User: A tryptophan sits in a loop of my target, a Fur family transcriptional regulator from Desulfitibacter, and a minibinder rests against it.

Target: MNNNTAIKILDGVGLKKTPGRIALMDILLEAKNPMTQQEIMKKLSKVKLNYVSIYRSLETFVQVGIIHRVESGDRIWRFALGSEKKQGHDHPHFTCRECGITECLDGIGIPITIPLRKGYTVERKELYLKGLCPKCSG

Starting binder: MEEIRRRIERIESRLELADYVEELAESGEILNYSLDELKEVARILFDKLNNANPAYMFIGGLKQAHPDDPEMQANAKELEKFVEELRRQ

Here is the predicted structure of the unmutated complex.
């Protein structure tokens, strides 16, 4: 596809445009759903990056705000494009226990209101759904 | 093992954790660890962030640092199973 988008994003945050970073961004730009590092590693077989280097790159991308971690309740991180702060990503995530797909259920709010006493600031609400996706439900 | 635990517990950033994990996986000392000792390191890393990613980073580092060591490659497979079990608890 178009490497120009990955390059523009990396330039916009002041990161050097190494082949590894460009390949990572391309994968995340093409992803339809948040991806685990293992899933990302499978797509990076052509770029000779090791697991620690990928972990480091993903953390740097999160710190500069071009990707964010998606909590799925299964104690492994998934990553998706976009900043947590700018996009208001208060939407449910669904994970299929059979095939492992994780989906962002965009356009659906989290319908939970908790009356907090004074002094609390809620920065993010997360809802995790687990079950079988339509394919695995049969 | 207590020295590794103290080092990991004192680390405050995920990037610093990656640096230490890489150093540990590449060390000559790690070649002398039993599978049970490797599992303990993986558990400490899992517990650090309540997440499997740091443990998988360590396993990946072992595989890449010792590509021609069949015992370490076999240990890495067992460690992957172990971390999956931790994640499901």
């Amino acid at each position: 596809m178009n490497n120009n988008t990955a390059i523009k994003i990396l330039d916009g945050v002041g990161l050097k445009k190494t082949p590894g970073r460009i390949a990572l961004m391309d994968i995340l730009l093409e992803a339809k759903n948040p991806m685990t590092q293992q899933e990302i590693m499978k797509k990076l077989s052509k770029v000779k990056l090791n697991y620690v280097s990928i972990y480091r790159s993903l953390e740097t991308f999160v710190q500069v705000g071009i990707i964010h971690r998606v909590e799925s309740g299964d104690r492994i991180w998934r990553f998706a494009l976009g900043s947590e702060k700018k996009q208001g990503h208060d939407h449910p995530h669904f994970t299929c226990r059979e095939c492992g797909i994780t989906e962002c259920l965009d356009g659906i709010g989290i319908p939970i209101t908790i009356p907090l006493r004074k002094g609390y600031t809620v920065e993010r609400k997360e809802l995790y759904l687990k079950g079988l996706c339509p394919k695995c439900s049969g | 093992m207590e020295e590794i635990r103290r080092r990991i517990e004192r680390i405050e950033s995920r990037l610093e954790l990656a640096d230490y994990v890489e150093e540990l996986a590449e060390s000559g000392e790690i070649l002398n660890y039993s599978l049970d000792e490797l599992k303990e390191v993986a558990r400490i890393l899992f517990d650090k962030l309540n997440n499997a990613n740091p443990a998988y980073m360590f396993i990946g580092g072992l595989k890449q640092a010792h590509p021609d060591d069949p015992e370490m490659q076999a240990n890495a497979k067992e460690l992957e199973k172990f971390v999956e079990e931790l994640r499901r608890q």

Expert: That is the target's W77, which follows D74, R75 and I76; the site also includes a helical face running from Y51 to Q63. All structures and changes in binding here are computed, not measured. Mutated residues are the binder's, and the partners they touch are the target's.

User: M57 lies against V52 and Y55, and Q89's backbone hydrogen-bonds to R75. Does M57Y with Q89E impair binding?

Expert: Yes, predicted binding is impaired, so the start remains the running best. Both keep their partners, but binder Y56 loses target Y51 amid other shifts. The rigid ring may disturb its neighbours, though Q89E could also matter.

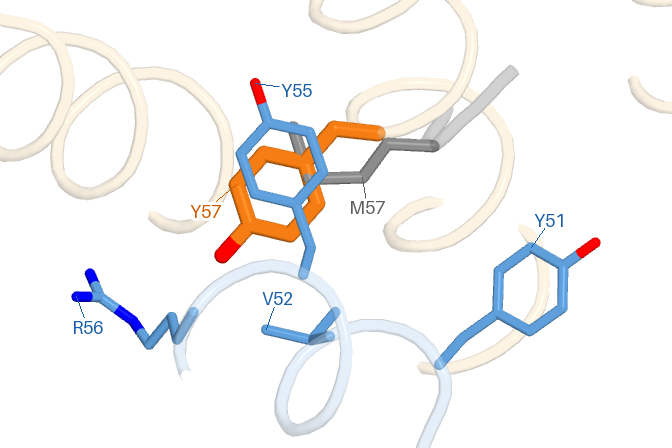
M57Y near target V52 and Y55, with the old side chain gray, the new orange and target residues blue. The close-ups each come from a single predicted structure, whose polar contacts are dashed; the text counts only contacts that most of the models share.

User: Q64, in helix 5, touches target N50. What happens to binding with Q64E?

Expert: It is predicted to rise, making this the running best. E64 adds packing on Y51 and a hydrogen bond to its backbone, which a carboxylate probably suits.

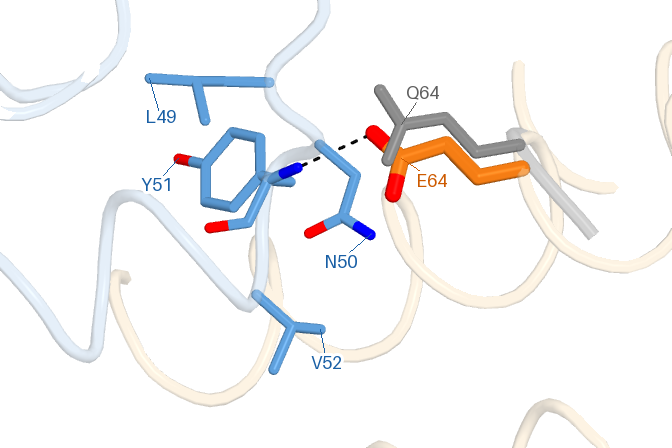
Q64E near target N50 and Y51.

User: N51 touches I76 and W77, and Y56 touches Q38, Y51 and I76. R87 grips D74 through I76, salt-bridging D74. Is N51V, Y56W and R87Q a gain, loss or neutral?

Expert: Neutral, as modelled, and not kept. V51 touches R75 and W77, W56 retains only Q38, and Q87 grazes the loop. The contacts don't explain why these losses are tolerated.

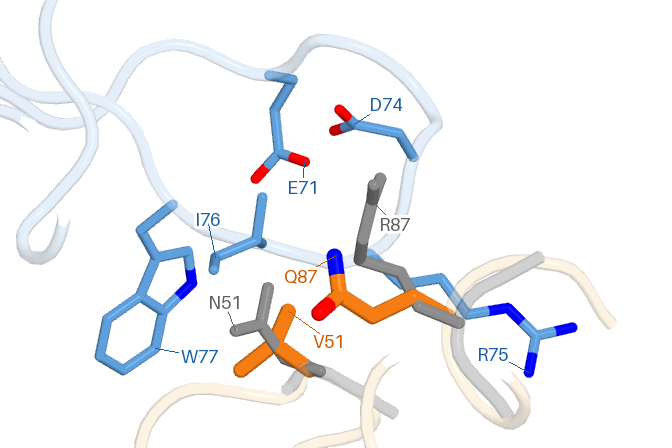
R87Q and N51V near target D74, R75, I76 and W77.

User: R14, in helix 2, meets E59, W77 and the similarly charged R69. L86's backbone bonds to R75, which R88 only brushes. Could R14N, L86F and R88I tighten the hold?

Expert: No, the predicted hold stays similar, and the running best stands. N14 hydrogen-bonds to E59, perhaps offsetting its lost packing. The other positions contact R75 as before.

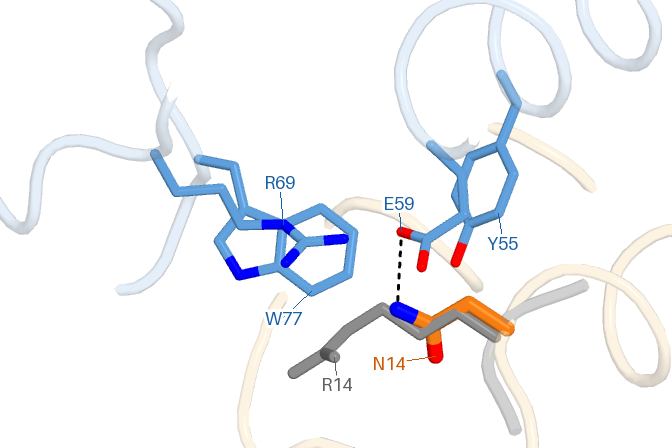
R14N near target E59, R69 and W77.

User: L15 rests on R56 and E59, while E22 touches V52 and salt-bridges R56. Does L15E with E22D impair binding?

Expert: Yes, predicted binding weakens, and both are dropped. E15 has no stable partner, and D22 keeps only V52, probably being too short to reach R56.

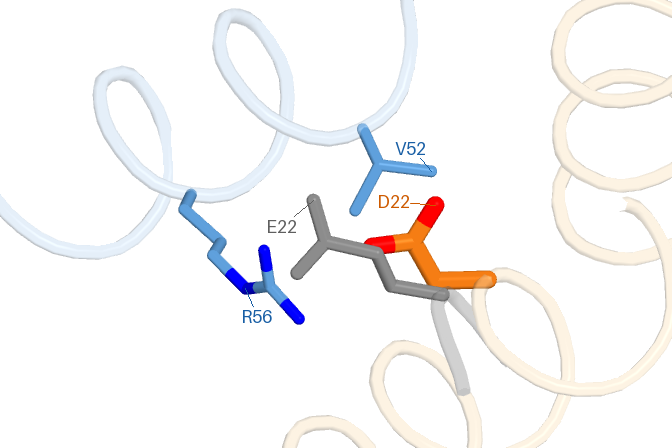
E22D near target V52 and R56.

User: Binder N50 skims R75, N51 touches I76 and W77, and N53 lies against W77, bonding to its backbone. What happens with N50D, N51M and N53D?

Expert: Predicted binding goes up, and all three join the running best. D50 salt-bridges R75, M51 spans R75 through W77, and D53 keeps its bond while adding I76. Charge pairing and broader packing plausibly help, though neither is isolated here.

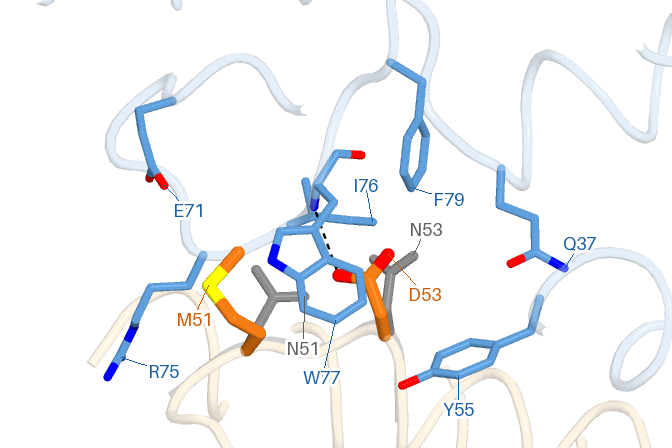
N53D and N51M near target R75, I76 and W77.

User: R14 still meets E59, R69 and W77, and R87 holds D74 through I76. How would you label R14T with R87A?

Expert: A predicted loss, so it is discarded. T14 hydrogen-bonds to E59, while A87 keeps only a backbone bond to R75. Losing D74 may contribute, although the R87Q mutant tolerated that.

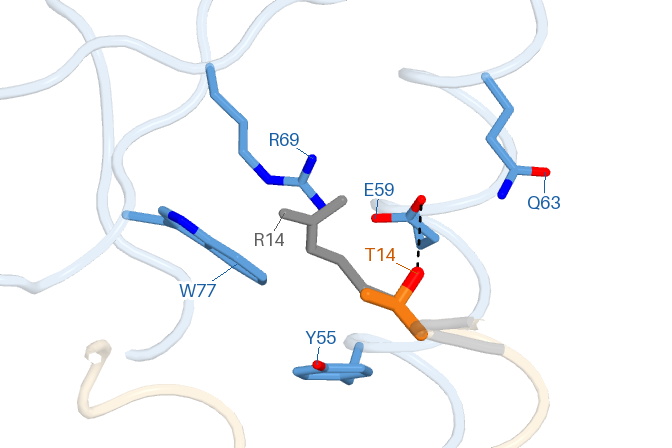
R14T near target E59, R69 and W77.

User: M51 covers R75, I76 and W77. Could M51L give a tighter hold?

Expert: No, a looser one is predicted, so methionine stays. Leucine touches the same residues, leaving the result unexplained by contacts; perhaps a flexible, unbranched chain fits better.

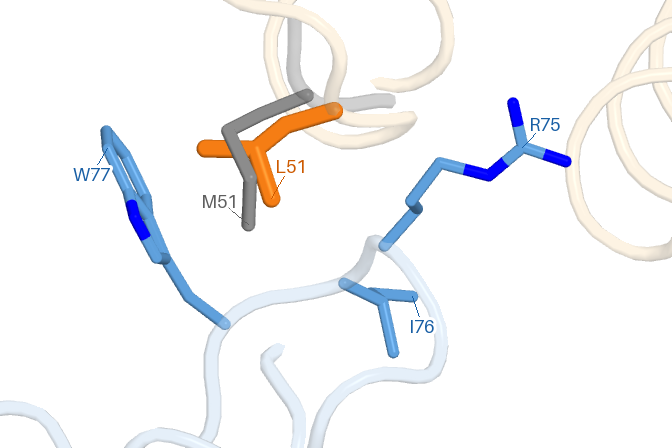
M51L near target R75, I76 and W77.

User: With R14 on E59, R69 and W77, L15 on R56 and E59, and R88 brushing R75, does R14L, L15A and R88F impair binding?

Expert: Yes, in the prediction, and none is kept. L14 touches only W77, A15 loses steady contact, and F88 reaches D74. Helix 2 probably gives up too much around E59.

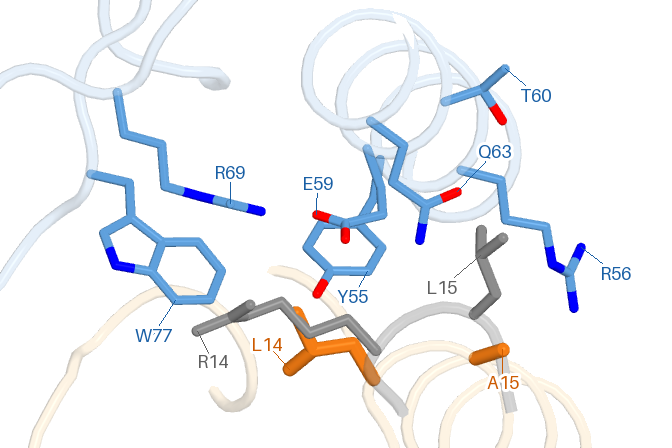
R14L and L15A near target R56, E59, R69 and W77.

User: F46, in helix 4, leans on R75, and R14 has those same partners. What happens with R14V and F46D?

Expert: Predicted binding falls sharply, so the running best stands. V14 touches Y55, E59 and W77, and D46 salt-bridges R75, but binder A18 loses Y55. The new charge pair may be a poor substitute for a ring against arginine.

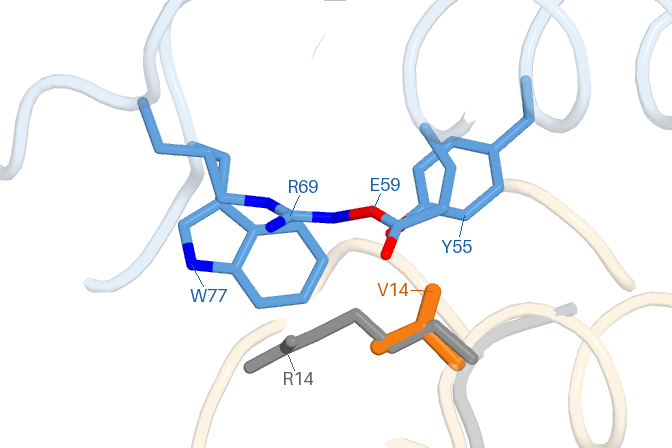
R14V near target Y55, E59 and W77.

User: A52, in helix 5, bonds backbone to backbone with R75. Is A52K a gain, loss or neutral?

Expert: A large predicted loss, so alanine stays. K52 keeps the bond and presses on R75 and I76, but binder R87 loses its bonds to D74, and E64 its bond to Y51. A long, positive side chain probably crowds the loop and shifts the binder.

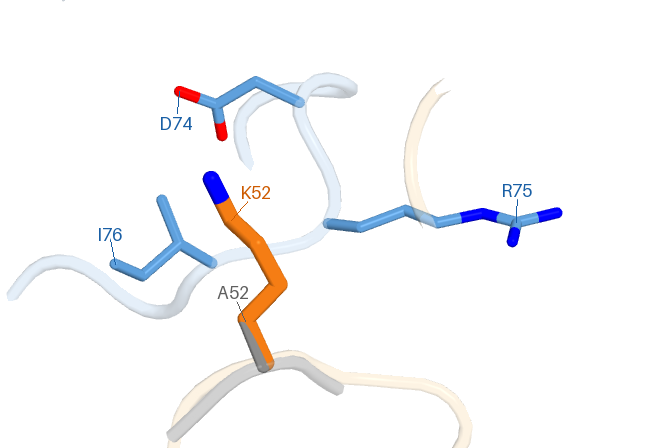
A52K near target D74, R75 and I76.

User: F46 leans on R75, M57 now touches Y51, V52 and Y55, and R87 holds D74 through I76. Could F46E, M57I and R87D tighten the hold?

Expert: No, the modelled hold is much looser, and they are dropped. E46 salt-bridges R75, I57 loses Y51, and D87 hardly reaches the loop, perhaps repelled by D74. Both mutants with an acid at 46 fare badly, though each carries other mutations.

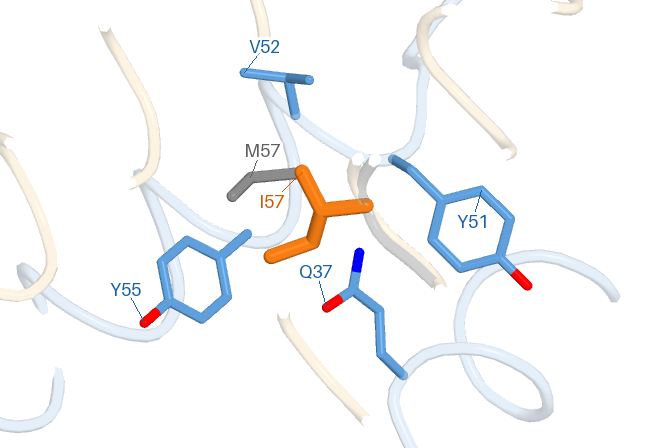
M57I near target Y51, V52 and Y55.

User: Binder L49, in helix 4, rests on W77, and G61 has no lasting contact. Does L49E with G61V impair binding?

Expert: No, predicted binding improves, giving a new running best. E49 hydrogen-bonds to W77, plausibly at its ring NH, while V61 only grazes V52. Binder R14 leaves W77 and salt-bridges E59. These polar pairings may explain the gain, but either mutation could be responsible.

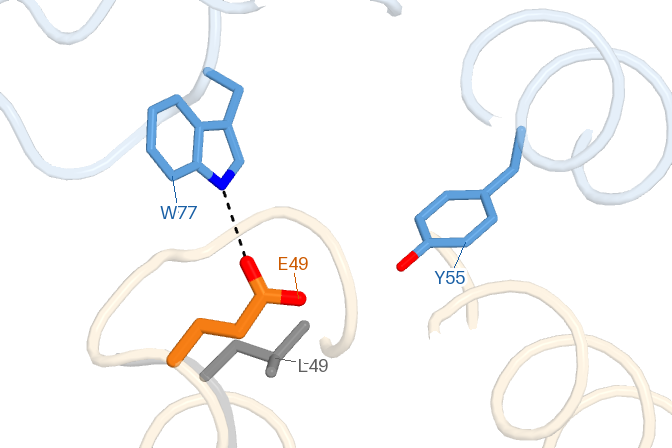
L49E near target Y55 and W77.

User: E49 bonds to W77, while R87 bonds to D74 and touches R75 and I76. What happens with E49L and R87Y?

Expert: Predicted binding drops steeply, so neither is kept. L49 returns to packing on W77, Y87 loses D74, and binder R14 loses its E59 salt bridge. Shedding these polar links together is the likely cost.

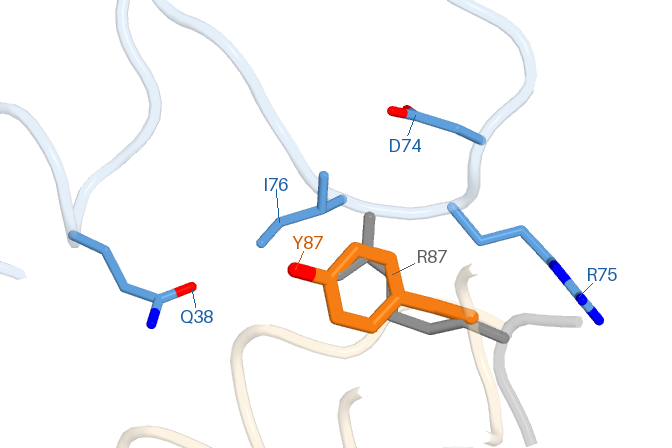
R87Y near target D74, R75 and I76.

User: M57 sits against Y51, V52 and Y55. How would you label M57F?

Expert: A computed loss, so methionine stays. F57 loses Y51, and helix 2 loses contacts with Y55, R56 and E59. As with tyrosine and isoleucine, a stiffer shape may fit this patch less well.

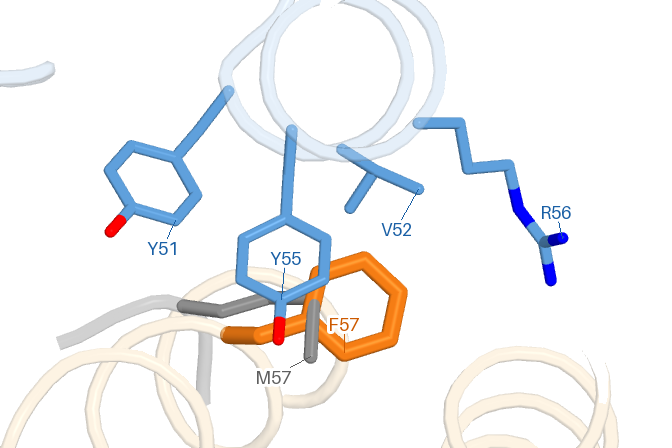
M57F near target Y51, V52 and Y55.

User: R14 now salt-bridges E59 and lies against Y55 and R69. Could R14M give a tighter hold?

Expert: No, the predicted hold loosens, so arginine stays. M14 touches E59 and W77 without a salt bridge, and binder E49 loses its bond to W77. Pairing with E59 apparently outweighs repulsion from R69.

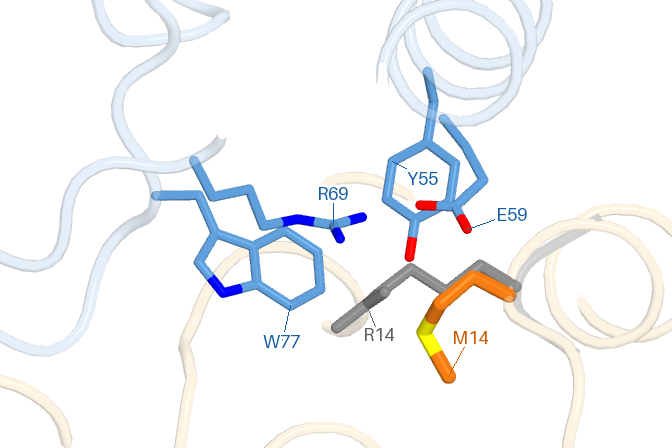
R14M near target Y55, E59, R69 and W77.

User: R14 pairs with E59, L15 touches R56 and E59, and E64 lies against N50 and Y51. Does R14G, L15Y and E64Q impair binding?

Expert: Yes, severely in the prediction, and they are discarded. G14 scarcely touches the target, Y15 keeps only R56, and Q64 stops packing on Y51 while still bonding to its backbone. Glycine may also destabilize helix 2, but no mutation is isolated.

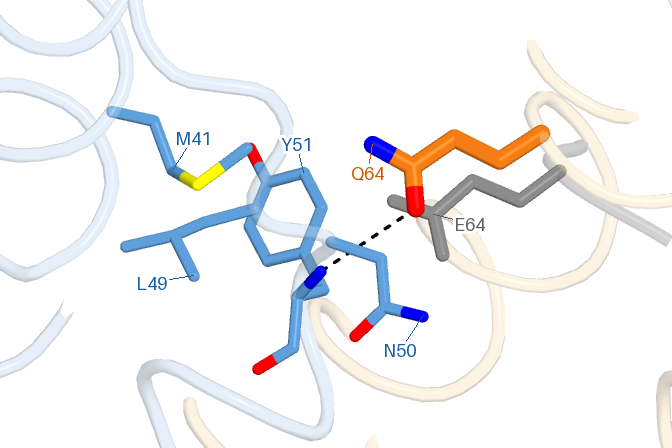
E64Q near target N50 and Y51.

User: Which design is best overall, and what does this target want?

Expert: The best carries L49E, N50D, N51M, N53D, G61V and Q64E. It is predicted to bind far better than the start, with a confidently modelled interface.

Final binder: MEEIRRRIERIESRLELADYVEELAESGEILNYSLDELKEVARILFDKEDMADPAYMFIGVLKEAHPDDPEMQANAKELEKFVEELRRQ

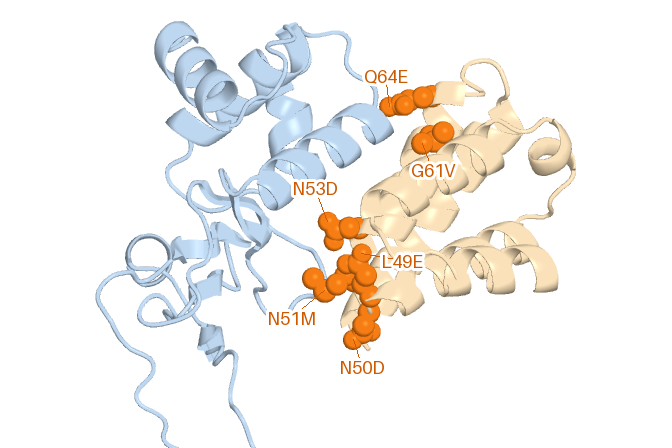
The final complex, with the target pale blue, the binder pale orange and changed side chains as orange spheres.

At the target's loop, the predictions favor binder M51 across R75 through W77 and a small A52 against the backbone. They also favor acidic D50 for R75, and E49 and D53 for W77, though these arrived in groups. Binder F46 and R87 seem worth keeping for R75 and D74.

On the target's helical face, they favor binder E64 at Y51, flexible M57 across Y51, V52 and Y55, and a polar partner for E59, such as R14. Binder L15, D19 and E22 supply packing and opposite charge for target R56.

The predictions disfavor lysine at binder position 52, leucine at 51, aromatic rings at 57 and nonpolar residues at 14. Less certainly, they argue against acids at 46 and against giving up L15. A new salt bridge alone does not guarantee better predicted binding.